An arginine on a β-strand, with hydrophobic residues next to it and an acidic stretch elsewhere in the site, marks the surface that this nanobody was designed against. The target was arsenate reductase from Marinoscillum, possibly a single domain of it. All complexes were modeled, and all binding outcomes are predictions drawn from those models, not measurements.

Target: MEIAENEMLFIYDSNDLQDREALAYAKSLKHYHVKALDVRKHTFTEWQLEEILERLEMEPDDLINQRSAVYLEEYVGVELSREDALKAIRKHTDLIRTPVAIYHDTARLIGSSYEFIKKEM

Starting nanobody: QVQLQESGGGLVMTGGSLRLSCAVSGRTDILNAMAWFRQAPGKEREFVSGMIIGGSRTYSADSVKDRFTISRDKTKNTVYLQMNSLKPEDTAVYYCAAAEEWSRRGLTNPEEYDYWGQGTQVTVSS

Structure prediction before any mutation:
Amino acid sequence: MEIAENEMLFIYDSNDLQDREALAYAKSLKHYHVKALDVRKHTFTEWQLEEILERLEMEPDDLINQRSAVYLEEYVGVELSREDALKAIRKHTDLIRTPVAIYHDTARLIGSSYEFIKKEM
Amino acid sequence: QVQLQESGGGLVMTGGSLRLSCAVSGRTDILNAMAWFRQAPGKEREFVSGMIIGGSRTYSADSVKDRFTISRDKTKNTVYLQMNSLKPEDTAVYYCAAAEEWSRRGLTNPEEYDYWGQGTQVTVSS
């Protein structure tokens, strides 16, 4: 995944108000050109997910939002192998913990306080 | 608001074990990271062990990685630090910390943590 020095990849859920607010705030900053990826609309390849996981230094189960509706309906109490976790995320992109910001050589799970945004201002 | 309360500290002999607890209350749904830090007299606060909330991955400082284990009980909103094979060098005030954000590079930096407990004293005697 190529991300220019002045770019930020922002992975978010368009159905989540806090995510939409975080995206709007990130776009208001002058340091980066924000490239938004909506988990509701974007199809993730396994290669793209592996790149995201590598930058976050996470295993696939670490990226799963255990508070999501799809998790609560289909995955509670299910132990998933690494491969099965990746398949689940690709099948249900609304399992992805959001927002995730990727910029420079780092990646972050963004909090509701928008701590990364506060630091960049 | 999130509040953290440590317990389980005390006096223990070299080679002994202790289990620290951190009760987490308030808006726990906003947290992505939990960690333990410690501070000995005259020294800076240092990272001990940390974890991603909701995942399986944990991290520990090299000095404790074979002896200390962080864990979480979701049903009780409690984070633990199991400390085994304790040494006099482990004597410190231990702090529980929580953050709304996660990054691997920020894991060991106290400034990345938004919420702190009051600390619990651990003293390891010879």
């Amino acid at each position: 995944m190529e991300i220019a020095e002045n770019e930020m990849l922002f992975i978010y859920d368009s159905n989540d108000l806090q995510d939409r607010e975080a995206l709007a705030y990130a776009k208001s900053l002058k340091h980066y050109h924000v490239k938004a990826l909506d988990v509701r609309k974007h199809t993730f390849t396994e290669w793209q997910l592996e790149e995201i996981l590598e930058r976050l230094e996470m295993e696939p189960d670490d990226l799963i939002n255990q508070r999501s509706a799809v998790y609560l309906e289909e995955y509670v109490g299910v132990e998933l192998s690494r491969e099965d976790a990746l398949k689940a995320i690709r099948k249900h992109t609304d399992l992805i913990r959001t927002p995730v910001a990727i910029y420079h050589d780092t990646a972050r799970l963004i909090g509701s306080s928008y701590e990364f945004i506060k630091k960049e201002m | 608001q999130v509040q953290l309360q440590e317990s389980g500290g005390g006096l223990v002999m070299t080679g002994g074990s202790l289990r620290l607890s951190c009760a987490v209350s308030g808006r726990t749904d906003i947290l992505n990271a939990m960690a333990w830090f410690r501070q000995a007299p005259g020294k800076e606060r240092e990272f001990v062990s940390g974890m991603i909330i909701g995942g399986s991955r944990t991290y520990s400082a090299d000095s404790v990685k074979d002896r200390f284990t962080i864990s979480r009980d979701k049903t009780k909103n409690t984070v633990y630090l199991q400390m085994n094979s304790l040494k006099p060098e482990d004597t410190a005030v231990y702090y529980c910390a929580a953050a709304e954000e996660w990054s691997r590079r920020g894991l060991t930096n106290p400034e990345e943590y938004d919420y702190w407990g009051q600390g619990t004293q651990v003293t390891v005697s010879s």

Numbering is sequential along each chain and follows no antibody scheme. Initially, the binder's CDR1 reached target R67 and R97, CDR2 lay along the acidic stretch from target E57 to D62, and CDR3 met the strand bearing target R108. Every edit below is to the binder.

The first trial was W102→Y in CDR3. The tryptophan had packed against target M58 and L109, pairing its backbone with that of L109. The edit was predicted to boost binding and became the current lead. Tyrosine kept those contacts, hydrogen-bonded to the backbone of target L56 and packed against that residue, suggesting that the smaller ring fitted this hydrophobic patch better.

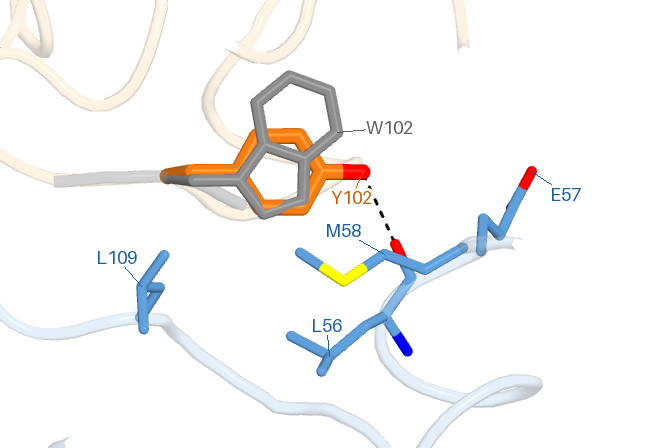
W102→Y beside target L56, M58 and L109, with the old side chain gray, the new one orange and target residues blue. In every panel, a dashed line is a polar contact in that particular model; a bond that most other predictions lack is treated as absent in the text.

Next came I52→F + G54→A + G55→P in CDR2. I52 had rested on target M58 and D62, G54's backbone had bonded to target Q66, and G55 had grazed target D62 and R97. The variant scored far below the current lead and could not be placed reliably. Added bulk or the loss of flexible glycines may have distorted the loop, but no single edit can be blamed.

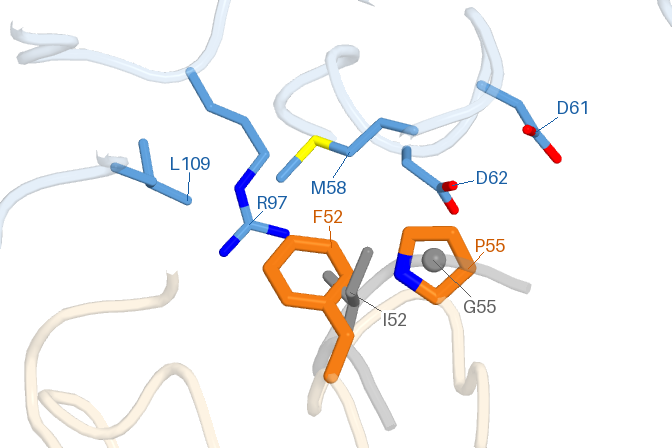
I52→F and G55→P near target M58, D62 and R97.

I52→G + N109→R paired another edit of that isoleucine with one at a CDR3 position lacking steady target contact. Binding was predicted to strengthen, and both were carried forward. G52 only brushed target M58, and R109 stayed unengaged. Binder S56 exchanged its hydrogen bond to target D61 for one to D62 and packed on target E59, while binder D29 settled against target R67. Binder backbone bonds from I53 to target R97 and G54 to target Q66 disappeared. CDR2 may have reseated, though neither edit was tested alone.

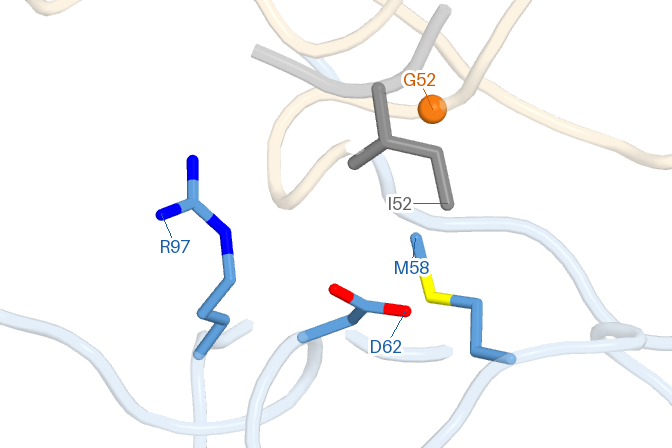
I52→G with target M58, D62 and R97.

S56→T then altered that CDR2 serine lying against target E59 and D62. It was computed to be favorable and joined the current lead. Threonine hydrogen-bonded to both target D61 and D62, and the binder backbone from G55 to R57 now bonded to D62. Its branched side chain probably steadied the loop while retaining a hydroxyl suited to carboxylates.

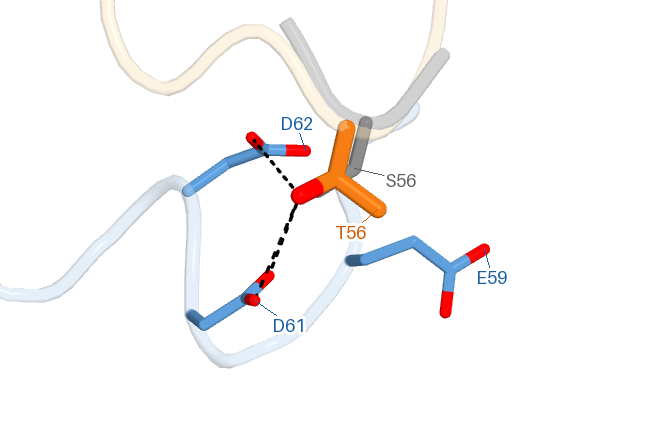
S56→T against target E59, D61 and D62.

In L31→Q + E101→W, the CDR1 leucine had made a backbone bond to target R97. The CDR3 glutamate had formed a salt bridge with target R108, packed on target I110, G111 and F116, and bonded to the backbone of G111, E115 and F116. Predicted binding weakened sharply, with no dependable complex emerging. A bulky, neutral ring seems ill suited to the glutamate's polar niche, although L31→Q may have contributed.

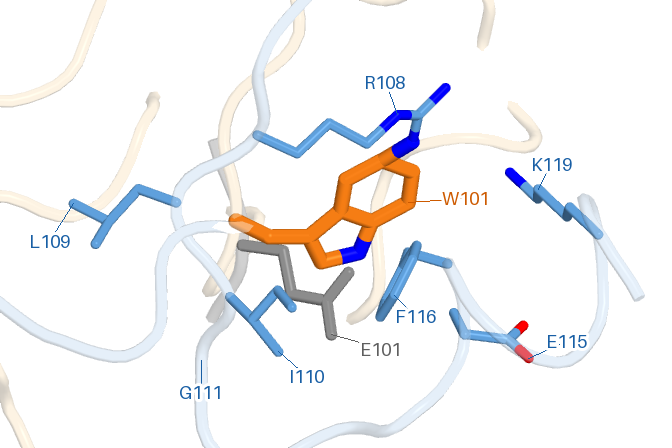
E101→W amid target R108, I110, G111 and F116.

The trial of I53→V + A99→G + T108→P involved a CDR2 residue that skimmed target R97 and two CDR3 residues with no lasting contact. It scored above the current lead and replaced it. The new residues were no more engaged than the old. Binder R105 gained packing on target T106, while bonds from binder L31 to target R97 and binder E100 to target S113 were lost. The contacts hardly explain the gain, which may reflect loop shape.

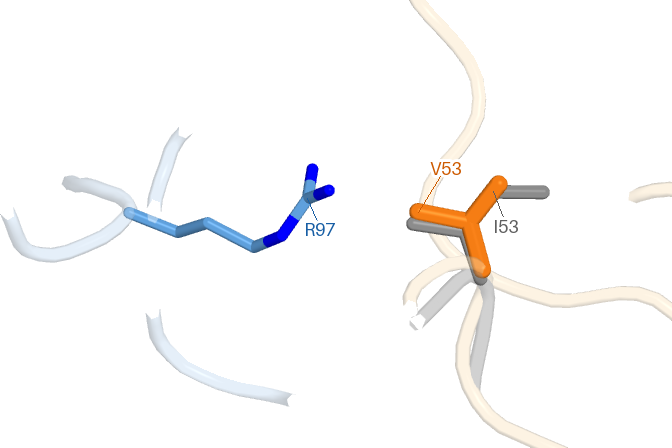
I53→V next to target R97.

V53→A + E112→L shortened that valine near target R97 and replaced a CDR3 glutamate salt-bridged to target R108. The pair was predicted to diminish binding and was dropped. Leucine made no steady contact, and binder R105 left target T106, though binder E100 gained a bond to the target's S112 backbone. Losing the charge pair was a plausible cost, but it was not isolated.

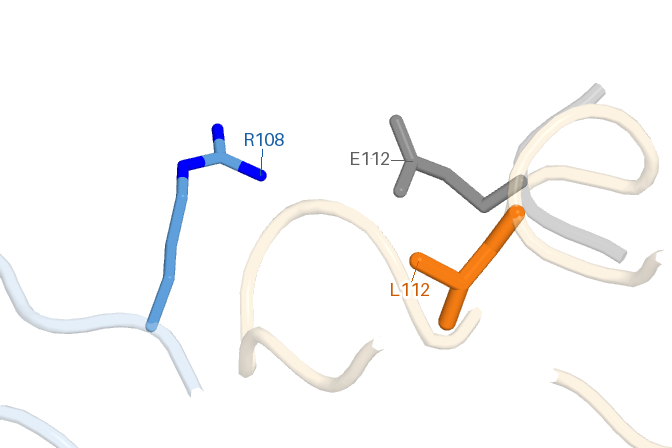
E112→L near target R108.

V53→A was then tried alone, trimming the same lightly touching valine. It scored far below the current lead. Alanine still grazed target R97, but binder Y59 lost its bond to the target's E57 backbone, and binder S103 switched its hydrogen bond from target R108 to the A107 backbone. The valine may therefore support the binder's own loops. Since the preceding pair suffered less, its decline cannot be pinned on E112→L.

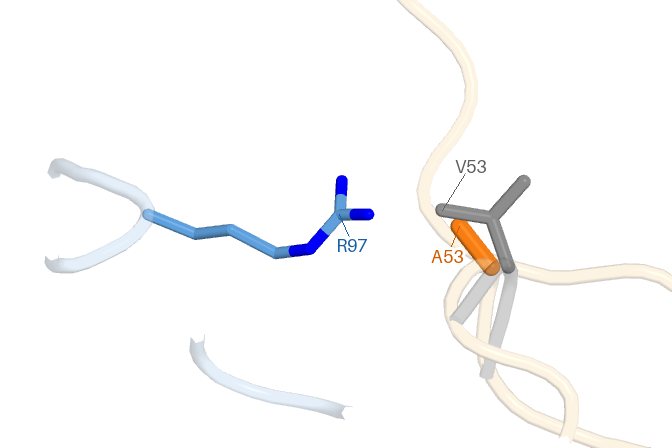
V53→A with target R97.

R105→L replaced a CDR3 arginine that had salt-bridged to target D105 and leaned on target T106. This was computed to be unfavorable. Leucine merely brushed T106 and offered the aspartate no charge, which likely accounted for the decline.

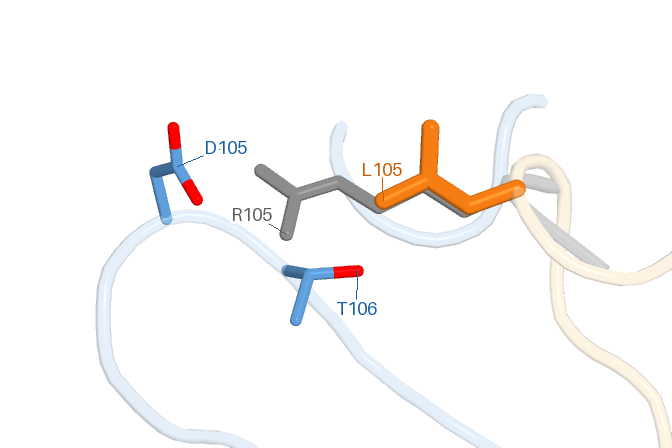
R105→L beside target D105 and T106.

In CDR2, R57→H edited an arginine lying across target E57 and E59, with a salt bridge to E59 and a backbone bond to target D62. Binding was predicted to weaken. Histidine kept the backbone bond and packed on target E57 and M58, but the salt bridge vanished, as did binder S103's bond to target R108. A shorter, mostly neutral side chain probably served this acidic surface less well.

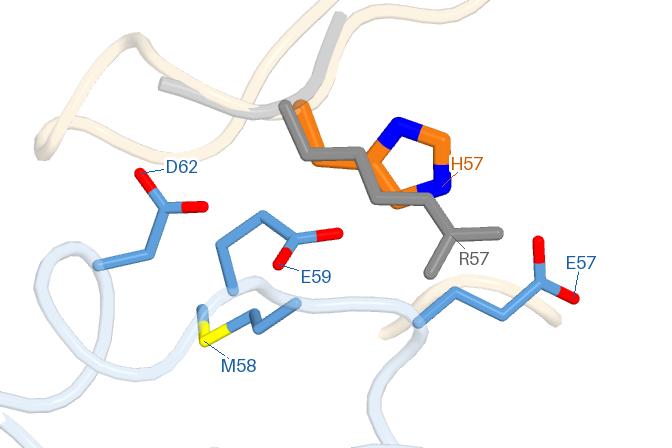
R57→H among target E57, M58, E59 and D62.

L31→S + T56→N + R105→Y spanned all three CDRs. L31 had by now only skimmed target R97, T56 had engaged target E59, D61 and D62, and R105 had held target D105 and T106. The combination was computed to be strongly unfavorable, and its placement was uncertain. Two useful polar contacts were probably disturbed together, but the individual costs are unknown.

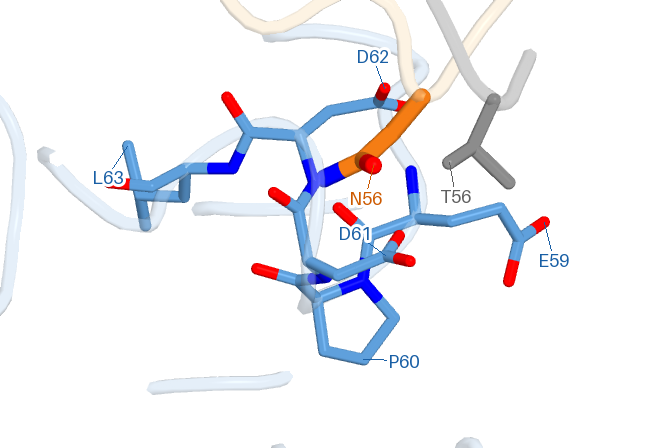
T56→N, with the variant laid onto the earlier design's pose, near target E59, D61 and D62.

V53→L enlarged the valine at the fringe of target R97. It scored far below the current lead, without a trustworthy pose. Earlier leads had accommodated isoleucine, so size alone is an unlikely explanation. Together with the alanine result, this suggests a preference for branching at the β-carbon.

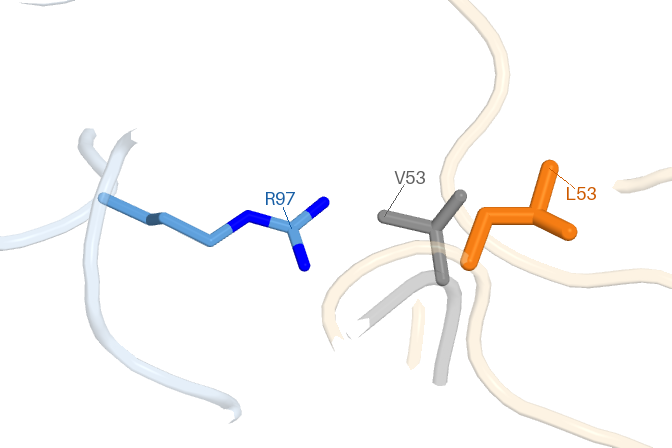
V53→L near target R97.

Y102→W restored the starting residue where tyrosine had packed on target L56, M58 and L109 and bonded to the L56 and L109 backbones. The reversal was predicted to diminish binding greatly. Tryptophan retained those hydrogen bonds this time, yet did not pack on L56. Tyrosine's advantage thus seemed to lie in its fit more than in simply making a hydrogen bond.

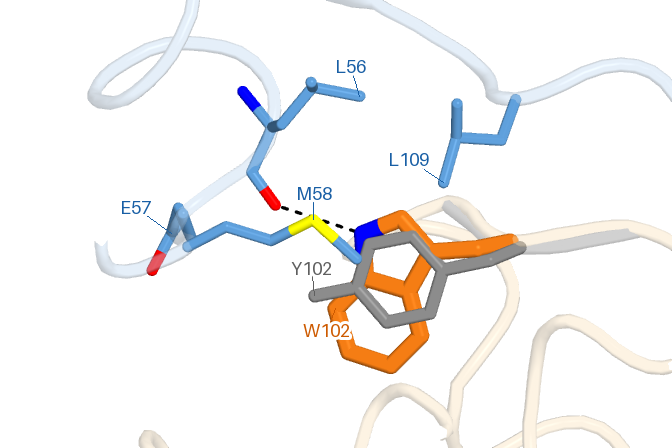
Y102→W against target L56, M58 and L109.

R105→G removed the side chain that reached target D105 and T106. It scored below the current lead. Glycine scarcely touched D105, and binder T28, Y59 and E112 lost their links to target R67, E57 and R108, respectively. New bonds from binder Y102 and R104 to the target backbone apparently did not compensate. As with leucine, the missing positive charge was the likely cause.

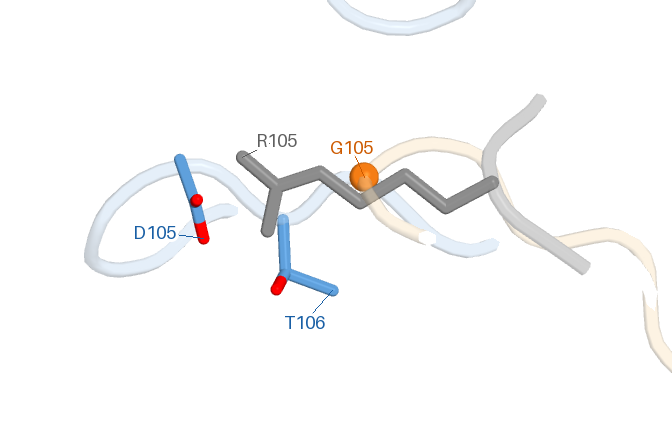
R105→G beside target D105 and T106.

S103→R replaced a CDR3 serine that had hydrogen-bonded to target R108 and packed against it. A large loss of binding was predicted. The arginine reached a salt bridge with target E120 but put its own positive charge close to R108, and binder T28, Y59 and E112 again lost their links. Repulsion and crowding probably outweighed the new pairing.

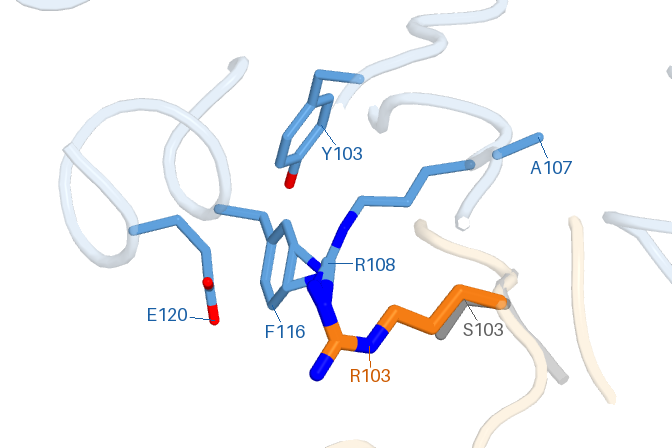
S103→R near target R108, F116 and E120.

E101→V edited the glutamate that bridged to target R108 and nestled against target I110, G111 and F116. It was computed to be highly unfavorable. Valine packed on target R108, E115 and K119 instead, without the salt bridge or the bonds to the target backbone. Binder E100 gained a backbone bond to target G111 but came near the like-charged target E115, and contacts in CDR1 and CDR2 were lost. Consistent with the tryptophan trial, this niche appeared to need a carboxylate.

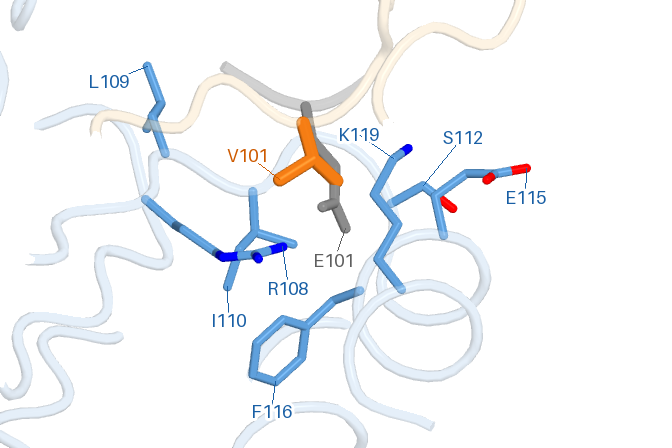
E101→V with target R108, I110, E115, F116 and K119.

Y102→N + E112→D swapped the ring on target L56, M58 and L109 for a small amide and shortened an acid paired with target R108. The variant scored far below the current lead and yielded no reliable arrangement. Asparagine probably left the hydrophobic patch underfilled, and aspartate may have fallen short of R108, but their effects cannot be separated.

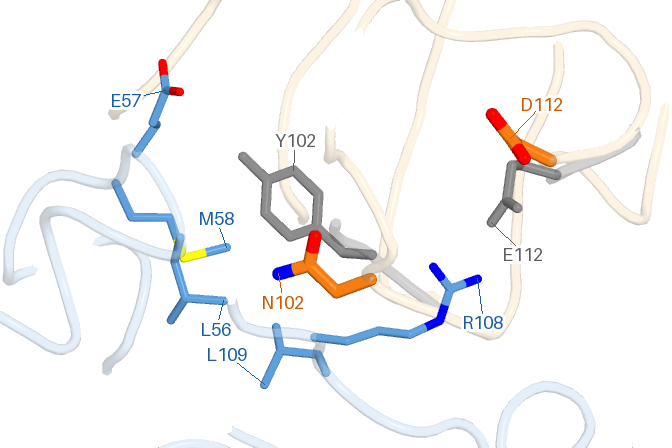
Y102→N + E112→D, with the variant laid onto the earlier design's pose, near target L56, M58, R108 and L109.

The best design overall carried I52→G + I53→V + S56→T + A99→G + W102→Y + T108→P + N109→R. It scored far above the starting nanobody, and its interface was predicted with confidence.

Final nanobody: QVQLQESGGGLVMTGGSLRLSCAVSGRTDILNAMAWFRQAPGKEREFVSGMGVGGTRTYSADSVKDRFTISRDKTKNTVYLQMNSLKPEDTAVYYCAAGEEYSRRGLPRPEEYDYWGQGTQVTVSS

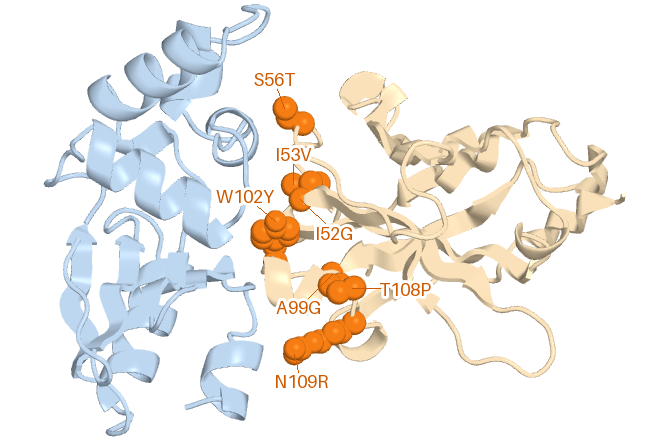
The whole final complex, with the target pale blue, the binder pale orange and side chains that differ from the start as orange spheres.

For this target, the predictions favor acidic and small polar partners around its R108: glutamate at binder 101, serine at 103 and, less certainly, glutamate at 112. The patch formed by target L56, M58 and L109 is best served by tyrosine at binder 102. The target's acids favor threonine at binder 56 for D61 and D62, and arginines at binder 57 and 105 for E59 and D105. Binder R104 also paired with target E57, though it was never varied. Binder 53 appears to need a β-branched side chain despite its slight contact, while G52, G99, P108 and R109 are supported only in combination. The predictions argue against positive charge beside target R108, hydrophobic replacements for binder E101, tryptophan at binder 102, alanine or leucine at binder 53, removing the arginines that face the target's acids, and making CDR2 bulkier and stiffer at once.